Student: This site sets a mixed chemical problem: a helix and a neighbouring strand offer greasy patches, but arginines sit among them. A binder must cover the nonpolar surface without leaving those charges poorly matched. The target is UPF0102 protein J4N83_03035 from a Chloroflexota bacterium, and the binder is a 64-residue minibinder.
Target sequence: MTRSRKSLGAFGESYAVALLTRSGYRVLSRNVRLTSGEIDIVARDGETLVFVEVRTRQSDRFGSPEESVTRAKAQRLIDLGHEYVQAHDVTSEEWRIDVVALEVDRKGNVTRADLIKSAVG
Starting binder: MSEEQVKIFKEAAEELSEKVLKQMLKDDKKEKKKFLKNGYSEKDYKEMVRHMKKQLKKHEKKRR

The predicted pose of the binder on its target:
């Protein structure tokens, strides 16, 4: 089987799956496509349904301001969460949105990884 | 519960770099305790570790 080239985003997402699993999450699915967009990772943290956004940036950038979730980005993630729970008929379940923030160097090594619980909402 | 989640982990591990795999395998004892506490069986944990070691060996062969 021939493996194609992988993007930095795909590497970051795979790292996030491994990180979440090691942190005790149960990863249920990846790259869930919905009408209004895509959820990177769907998981469970105990009984709580968790939608995880993976953010990857290159650590060789100097002077980059603290990257924060803008109000518009936050709303899009919230809308995706609502769409997911409606599509899967789980609107009564507790859910939240977490962020995995990664810094990757020019060689593709992960130099920093943060799991930020309840990062949105 | 565990079979699909193990599959997802194994597929993700195929995308990880040599350095990340080494880091994850270095912390094995502490991670095993967390895995079992969160409902993974010892068989599932061993399969995940075996798969990571397999991917690491592939990277090492390429570096020679």
């Amino acid at each position: 089987m021939t493996r194609s080239r992988k993007s930095l985003g795909a590497f970051g997402e795979s790292y996030a799956v491994a990180l979440l699993t090691r942190s005790g999450y149960r990863v249920l699915s990846r790259n869930v496509r919905l009408t209004s967009g895509e959820i990177d990772i769907v998981a469970r943290d105990g009984e709580t349904l968790v939608f995880v956004e993976v953010r990857t940036r290159q650590s060789d950038r100097f002077g980059s301001p603290e990257e924060s979730v803008t109000r518009a980005k936050a709303q899009r993630l919230i809308d995706l969460g609502h769409e997911y729970v409606q599509a899967h008929d789980v609107t009564s379940e507790e859910w939240r949105i977490d962020v995995v923030a990664l810094e990757v160097d020019r060689k593709g090594n992960v130099t920093r990884a943060d799991l930020i619980k309840s990062a949105v909402g | 519960m565990s079979e699909e989640q193990v599959k997802i982990f194994k597929e993700a591990a195929e995308e990880l770099s040599e350095k990340v795999l080494k880091q994850m395998l270095k912390d094995d004892k502490k991670e095993k305790k967390k895995f079992l506490k969160n409902g993974y069986s010892e068989k599932d944990y061993k399969e995940m570790v075996r798969h990571m070691k397999k991917q690491l060996k592939k990277h090492e062969k390429k570096r020679r």

Tutor: Keep one caution in mind: the structures and the binding outcomes here are all computed, and nothing has been measured. Each variant is compared with the parent, the best design so far.

Student: The first variant changes the binder's methionine 24 to leucine. Met24, on the second helix, lies against the target's Tyr15, Ala18 and Arg22. What happens?

Tutor: The modelled interaction gets stronger, so Leu24 is carried forward. Its backbone now hydrogen-bonds to target Arg22, and binder Lys34 reaches Ser23, while binder Glu31 loses its salt bridge with Arg22. Both side chains are nonpolar and similar in size, so the contacts only partly explain the gain.

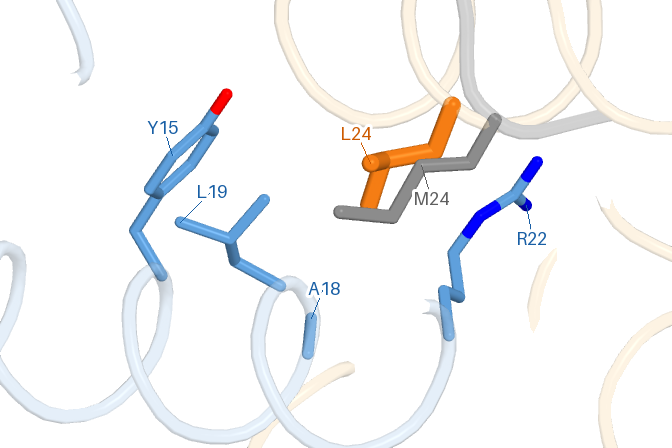
Methionine 24 to leucine, with the old side chain in gray, the new one in orange and target residues Tyr15, Ala18, Leu19 and Arg22 in blue. Only one of the repeated predictions is pictured each time, with dashes for its possible hydrogen bonds; the text counts only contacts that most of the models share.

Student: Next, methionine 1 to asparagine. Met1 is in the binder's loop at the start of the chain and only grazes target Arg26.

Tutor: This one is predicted to impair binding, and the parent stays as it was. Asn1 still only grazes Arg26. Elsewhere, binder Ile8 loses contact with Leu28 and Arg30, although Gln5 gains a hydrogen bond to the backbone of Val27. The lost nonpolar contact at Ile8 may account for the drop, more than anything Asn1 does itself.

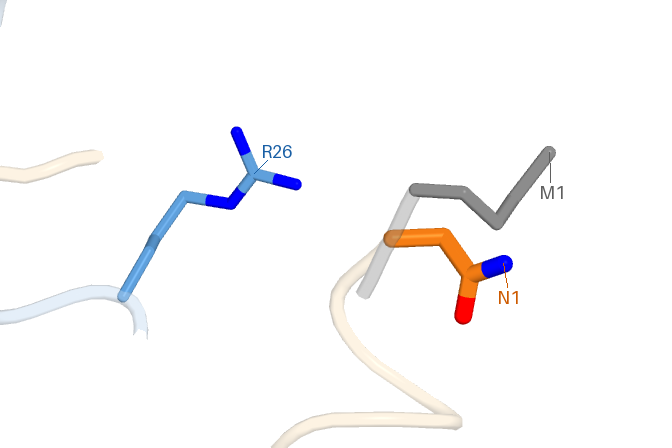
Methionine 1 to asparagine, shown with target Arg26.

Student: What about glutamine 23 to methionine? Gln23, on the second helix, has no steady contact with the target.

Tutor: It is expected to be a weaker binder, so Gln23 stays. Met23 does reach target Tyr15, and Glu31 regains its salt bridge with Arg22, but Lys34 lets go of Ser23. The added contacts don't explain the loss; a new contact is no guarantee of a better prediction.

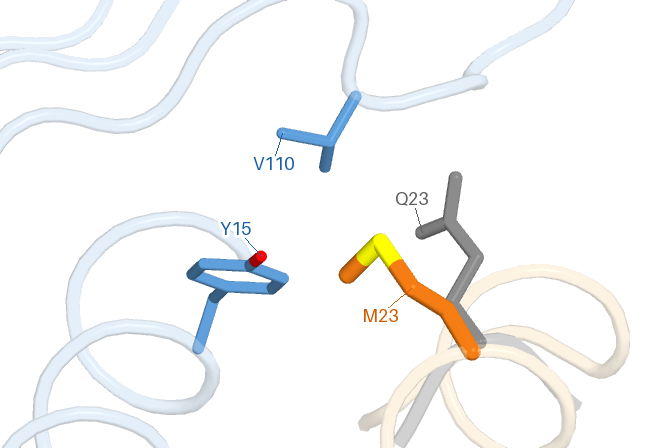
Glutamine 23 to methionine, shown with target Tyr15 and Val110.

Student: Now three changes at once on the second helix: glutamate 31 to methionine, lysine 34 to arginine and phenylalanine 35 to leucine. In the parent, Glu31 rests on target Arg22, Lys34 on Ser23 and Phe35 on Thr21.

Tutor: Computed binding goes up by a large margin, and all three changes join the parent. Yet each new residue meets the same target residue as before: Met31 meets Arg22, Arg34 meets Ser23 and Leu35 meets Thr21. The contacts don't explain the size of the gain, and this variant alone can't say which change matters.

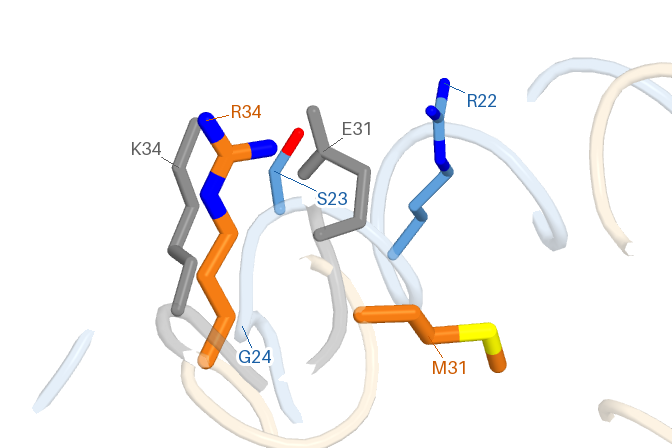
Lysine 34 to arginine and glutamate 31 to methionine, shown with target Arg22, Ser23 and Gly24.

Student: Turn to the first helix: isoleucine 8 to alanine. Ile8 covers Val27, Leu28 and Arg30 on the target strand.

Tutor: The modelled interaction gets much weaker, and Ile8 is kept. Ala8 loses all three contacts and comes only loosely near Val17. Gln5 gains a hydrogen bond to the backbone of Val27, but that doesn't make up for it. Alanine is probably too small to cover this nonpolar patch.

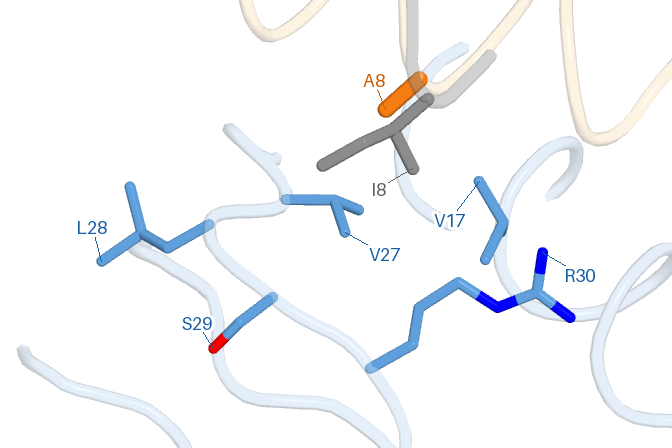
Isoleucine 8 to alanine, shown with target Val17, Val27, Leu28, Ser29 and Arg30.

Student: Then would a longer side chain do? This variant takes isoleucine 8 to lysine, at the same three contacts.

Tutor: This too is predicted to be very harmful, and the parent is unchanged. Lys8 still touches Val27 and Leu28 but loses Arg30. Length is not enough: a positive charge is likely a poor partner for nonpolar residues.

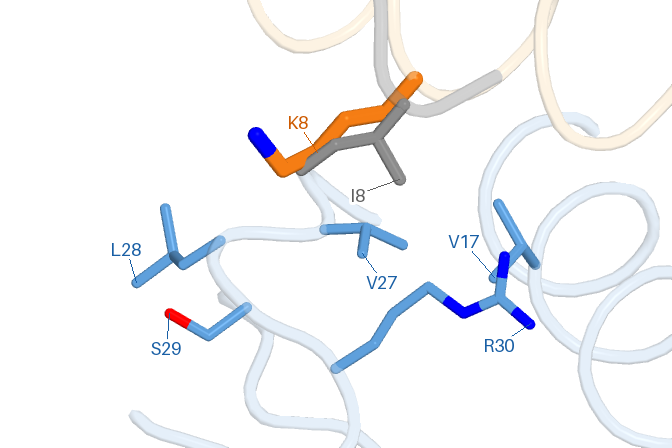
Isoleucine 8 to lysine, shown with target Val17, Val27, Leu28, Ser29 and Arg30.

Student: Lysine 26 to alanine, then. Lys26 is on the second helix, with no steady target contact.

Tutor: Computed binding hardly moves, so the parent keeps Lys26. Ala26 makes no steady contact either, which fits a position away from the interface.

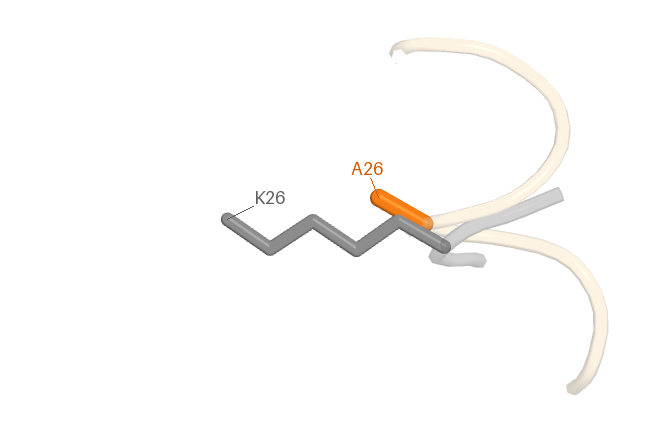
Lysine 26 to alanine, with no target residue close enough to be drawn.

Student: Does reversing a charge matter more? Here lysine 30 becomes glutamate, again on the second helix and without steady target contact.

Tutor: The change is predicted to be harmless, with no real gain, and Lys30 stays. Glu30 also lacks a steady contact, so its charge probably has little to act on.

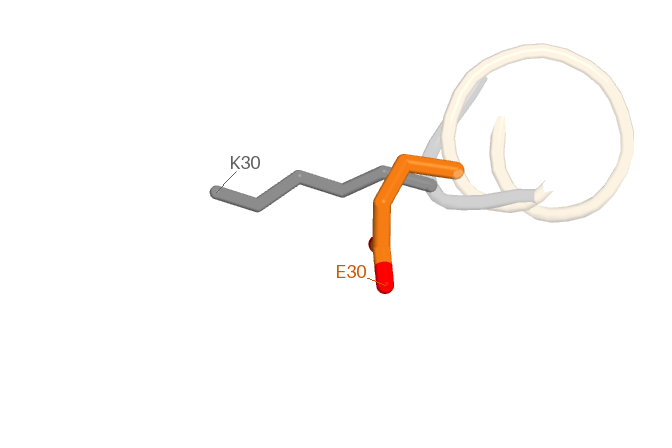
Lysine 30 to glutamate, with no target residue close enough to be drawn.

Student: Back to the first helix, with phenylalanine 9 to glutamine. Phe9 sits against target Ala18 and Thr21.

Tutor: Expect a much weaker binder, by this prediction; Phe9 remains. Gln9 hydrogen-bonds to Thr21 but loses Ala18. Nearby, Ile8 shifts from Leu28 towards Val17 and Ser29. One polar bond probably can't replace the broad nonpolar surface of the aromatic ring.

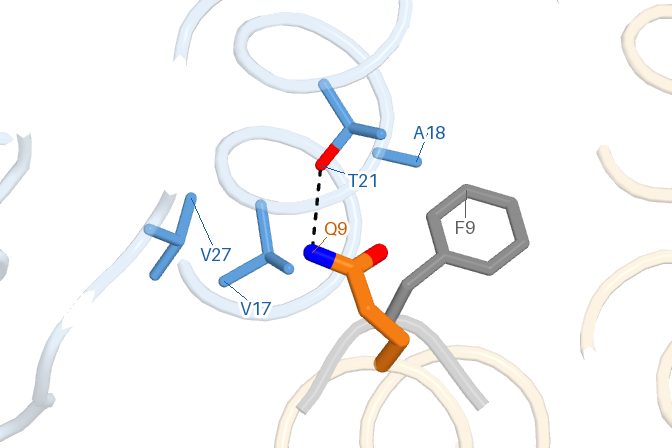
Phenylalanine 9 to glutamine, shown with target Val17, Ala18, Thr21 and Val27.

Student: Methionine 31 to glutamine tests one of the three changes made together earlier. Met31 lies along target Arg22.

Tutor: Binding is predicted to be impaired, so Met31 holds its place. Gln31 still touches Arg22 and even hydrogen-bonds to it. The prediction seems to prefer a nonpolar side chain here, perhaps because it rests on the arginine without needing polar partners.

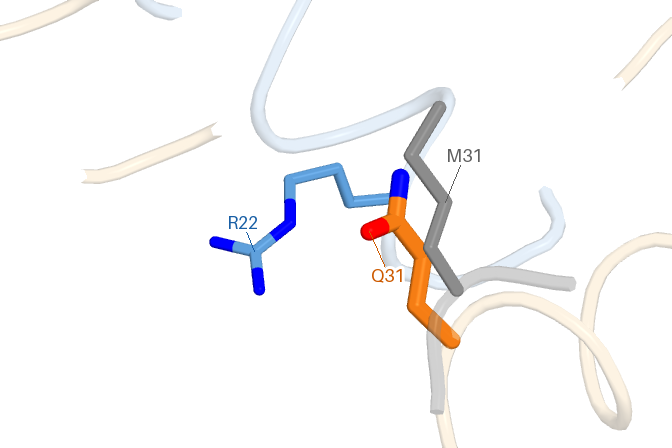
Methionine 31 to glutamine, shown with target Arg22.

Student: And arginine 34 back to lysine, with the other two changes kept? Arg34 touches target Ser23.

Tutor: There is next to no difference, and the parent keeps Arg34. Lys34 has only loose contact with Arg22, Ser23 and Gly24. Both side chains are long and positively charged, which may be why they are interchangeable. Arginine 34 therefore looks unlikely to be the main source of that earlier gain.

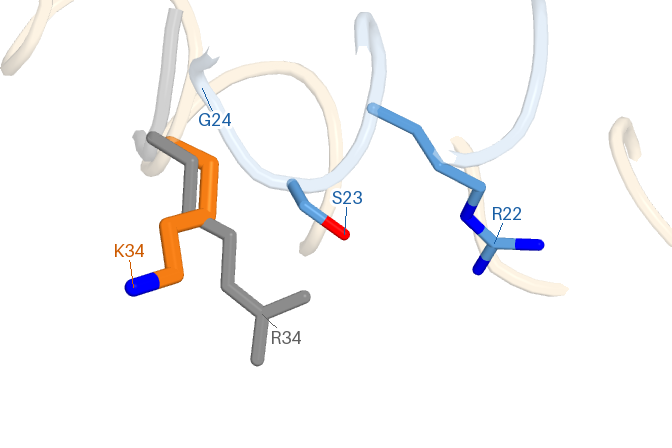
Arginine 34 to lysine, shown with target Arg22, Ser23 and Gly24.

Student: Another triple: phenylalanine 9 to leucine, alanine 12 to histidine and leucine 16 to tyrosine. Phe9 touches Ala18 and Thr21, Ala12 touches Ser14 and Val17, and Leu16 touches Ser14 and Tyr15.

Tutor: Computed binding goes down sharply, and none of the three is kept. The model no longer places the binder reliably, so there are no new contacts to read. Larger side chains at 12 and 16 may crowd the interface, but the changes can't be separated.

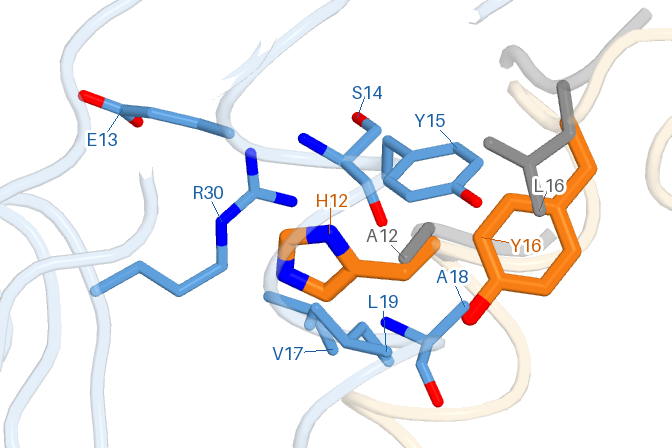
Leucine 16 to tyrosine and alanine 12 to histidine, laid onto the earlier design's pose, with target Glu13, Ser14, Tyr15, Val17, Ala18, Leu19 and Arg30.

Student: Methionine 1 to asparagine returns, now on the improved parent. Met1 still only brushes Arg26.

Tutor: This time the variant is expected to be a stronger binder, and Asn1 enters the parent. It has no steady target contact, so the contacts don't explain the gain. The same change was unfavorable before the helix changes, so its effect seems to depend on the surrounding design.

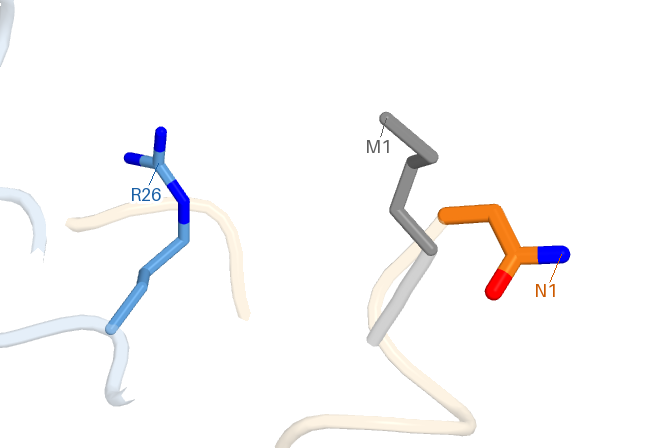
Methionine 1 to asparagine in the later parent, shown with target Arg26.

Student: Next come glutamine 5 to tryptophan, alanine 12 to aspartate and tyrosine 40 to aspartate. Gln5 touches Arg26 and Leu28, and Ala12 touches Ser14 and Val17. Tyr40 touches Arg26 and hydrogen-bonds to the backbone of Tyr25.

Tutor: The combination is predicted to be very harmful, and the parent stands. Again the model finds no dependable placement. A charged aspartate is probably a poor match for Val17, but the blame can't be divided among the three.

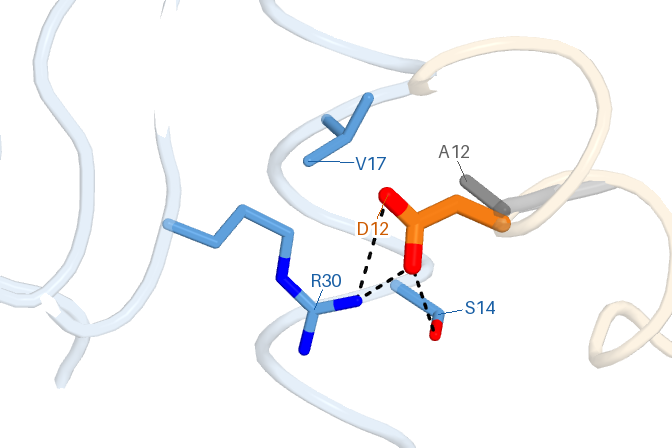
Alanine 12 to aspartate, shown with target Ser14, Val17 and Arg30.

Student: Does glutamine 23 to methionine also deserve a second look? Gln23 still has no steady target contact.

Tutor: On this parent it makes almost no difference, so Gln23 stays. Met23 again touches Tyr15, but that extra nonpolar contact seems to add little.

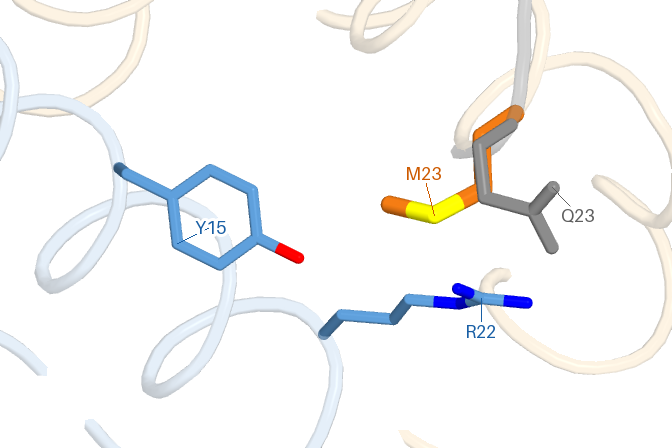
Glutamine 23 to methionine in the later parent, shown with target Tyr15 and Arg22.

Student: Lysine 33 to arginine: Lys33 is on the second helix, without steady target contact.

Tutor: Predicted binding is essentially level, and Lys33 is retained. Arg33 makes no steady contact either, and the positive charge is unchanged.

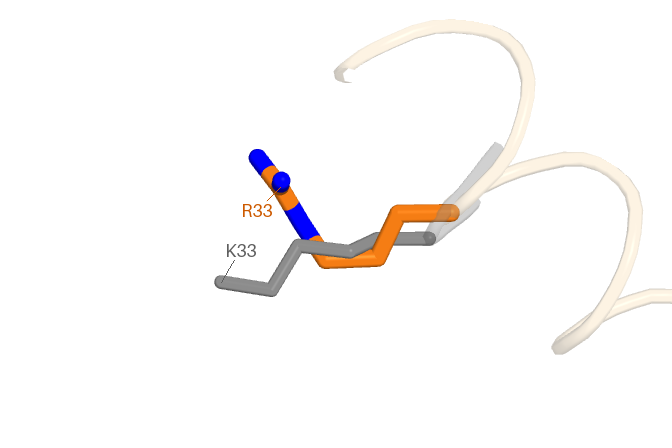
Lysine 33 to arginine, with no target residue close enough to be drawn.

Student: Now phenylalanine 9 to threonine, valine 20 to lysine and asparagine 38 to serine. Phe9 touches Ala18 and Thr21, Val20 touches Tyr15, and Asn38 touches Gly24.

Tutor: The modelled interaction gets far weaker, and all three are dropped. No reliable placement emerges. Losing nonpolar surface at 9 and 20 is a plausible cause, but the separate effects are unknown.

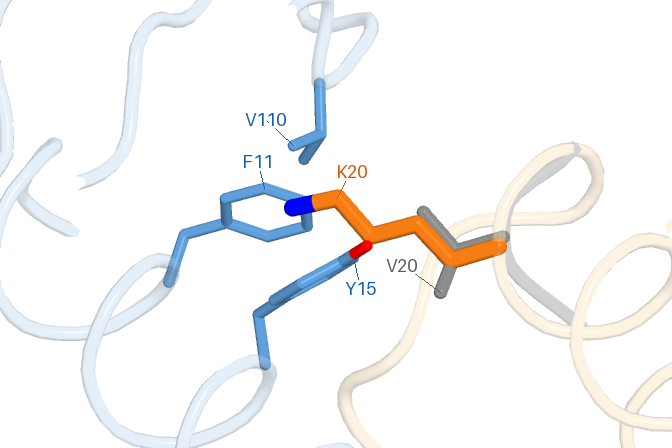
Valine 20 to lysine, laid onto the earlier design's pose, with target Phe11, Tyr15 and Val110.

Student: So which design comes out on top?

Tutor: The parent carrying Asn1, Leu24, Met31, Arg34 and Leu35. It is predicted to bind much more strongly than the start.
Final binder: NSEEQVKIFKEAAEELSEKVLKQLLKDDKKMKKRLLKNGYSEKDYKEMVRHMKKQLKKHEKKRR

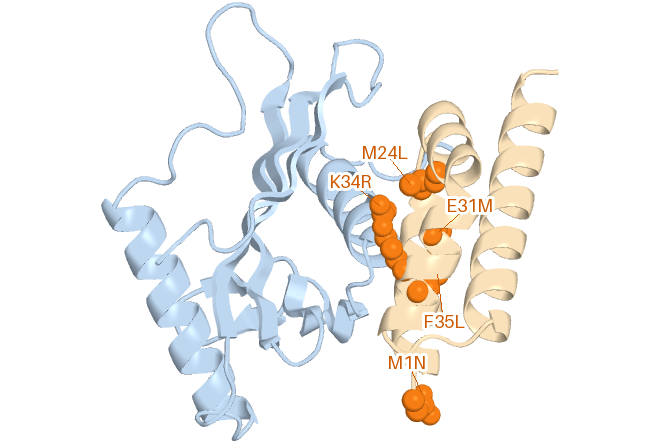
The whole final complex, with the target in pale blue, the binder in pale orange and the side chains that differ from the start as orange spheres.

Student: What does this target want from a binder?

Tutor: The predictions favor a nonpolar core on the first helix. Position 8 wants a bulky, uncharged side chain such as isoleucine against Val27, Leu28 and Arg30; alanine and lysine both fare badly. Position 9 favors phenylalanine against Ala18 and Thr21. Glutamine alone is harmful there, while leucine and threonine were tried only in combinations.

On the second helix, leucine at 24 is favored over methionine, and methionine at 31 over glutamine, even beside Arg22. Position 34 accepts lysine or arginine near Ser23. Leucine 35 came in with a successful group, so its own share is unknown.

Keeping Ala12, Leu16 and Val20 small or nonpolar, and retaining Gln5, Asn38 and Tyr40, is the cautious choice, though changes there were tested only in groups. Positions 26, 30 and 33 tolerate the changes tried, so they offer little leverage. Avoid trading nonpolar cover for a single hydrogen bond, and retest marginal positions when the parent changes, as position 1 shows.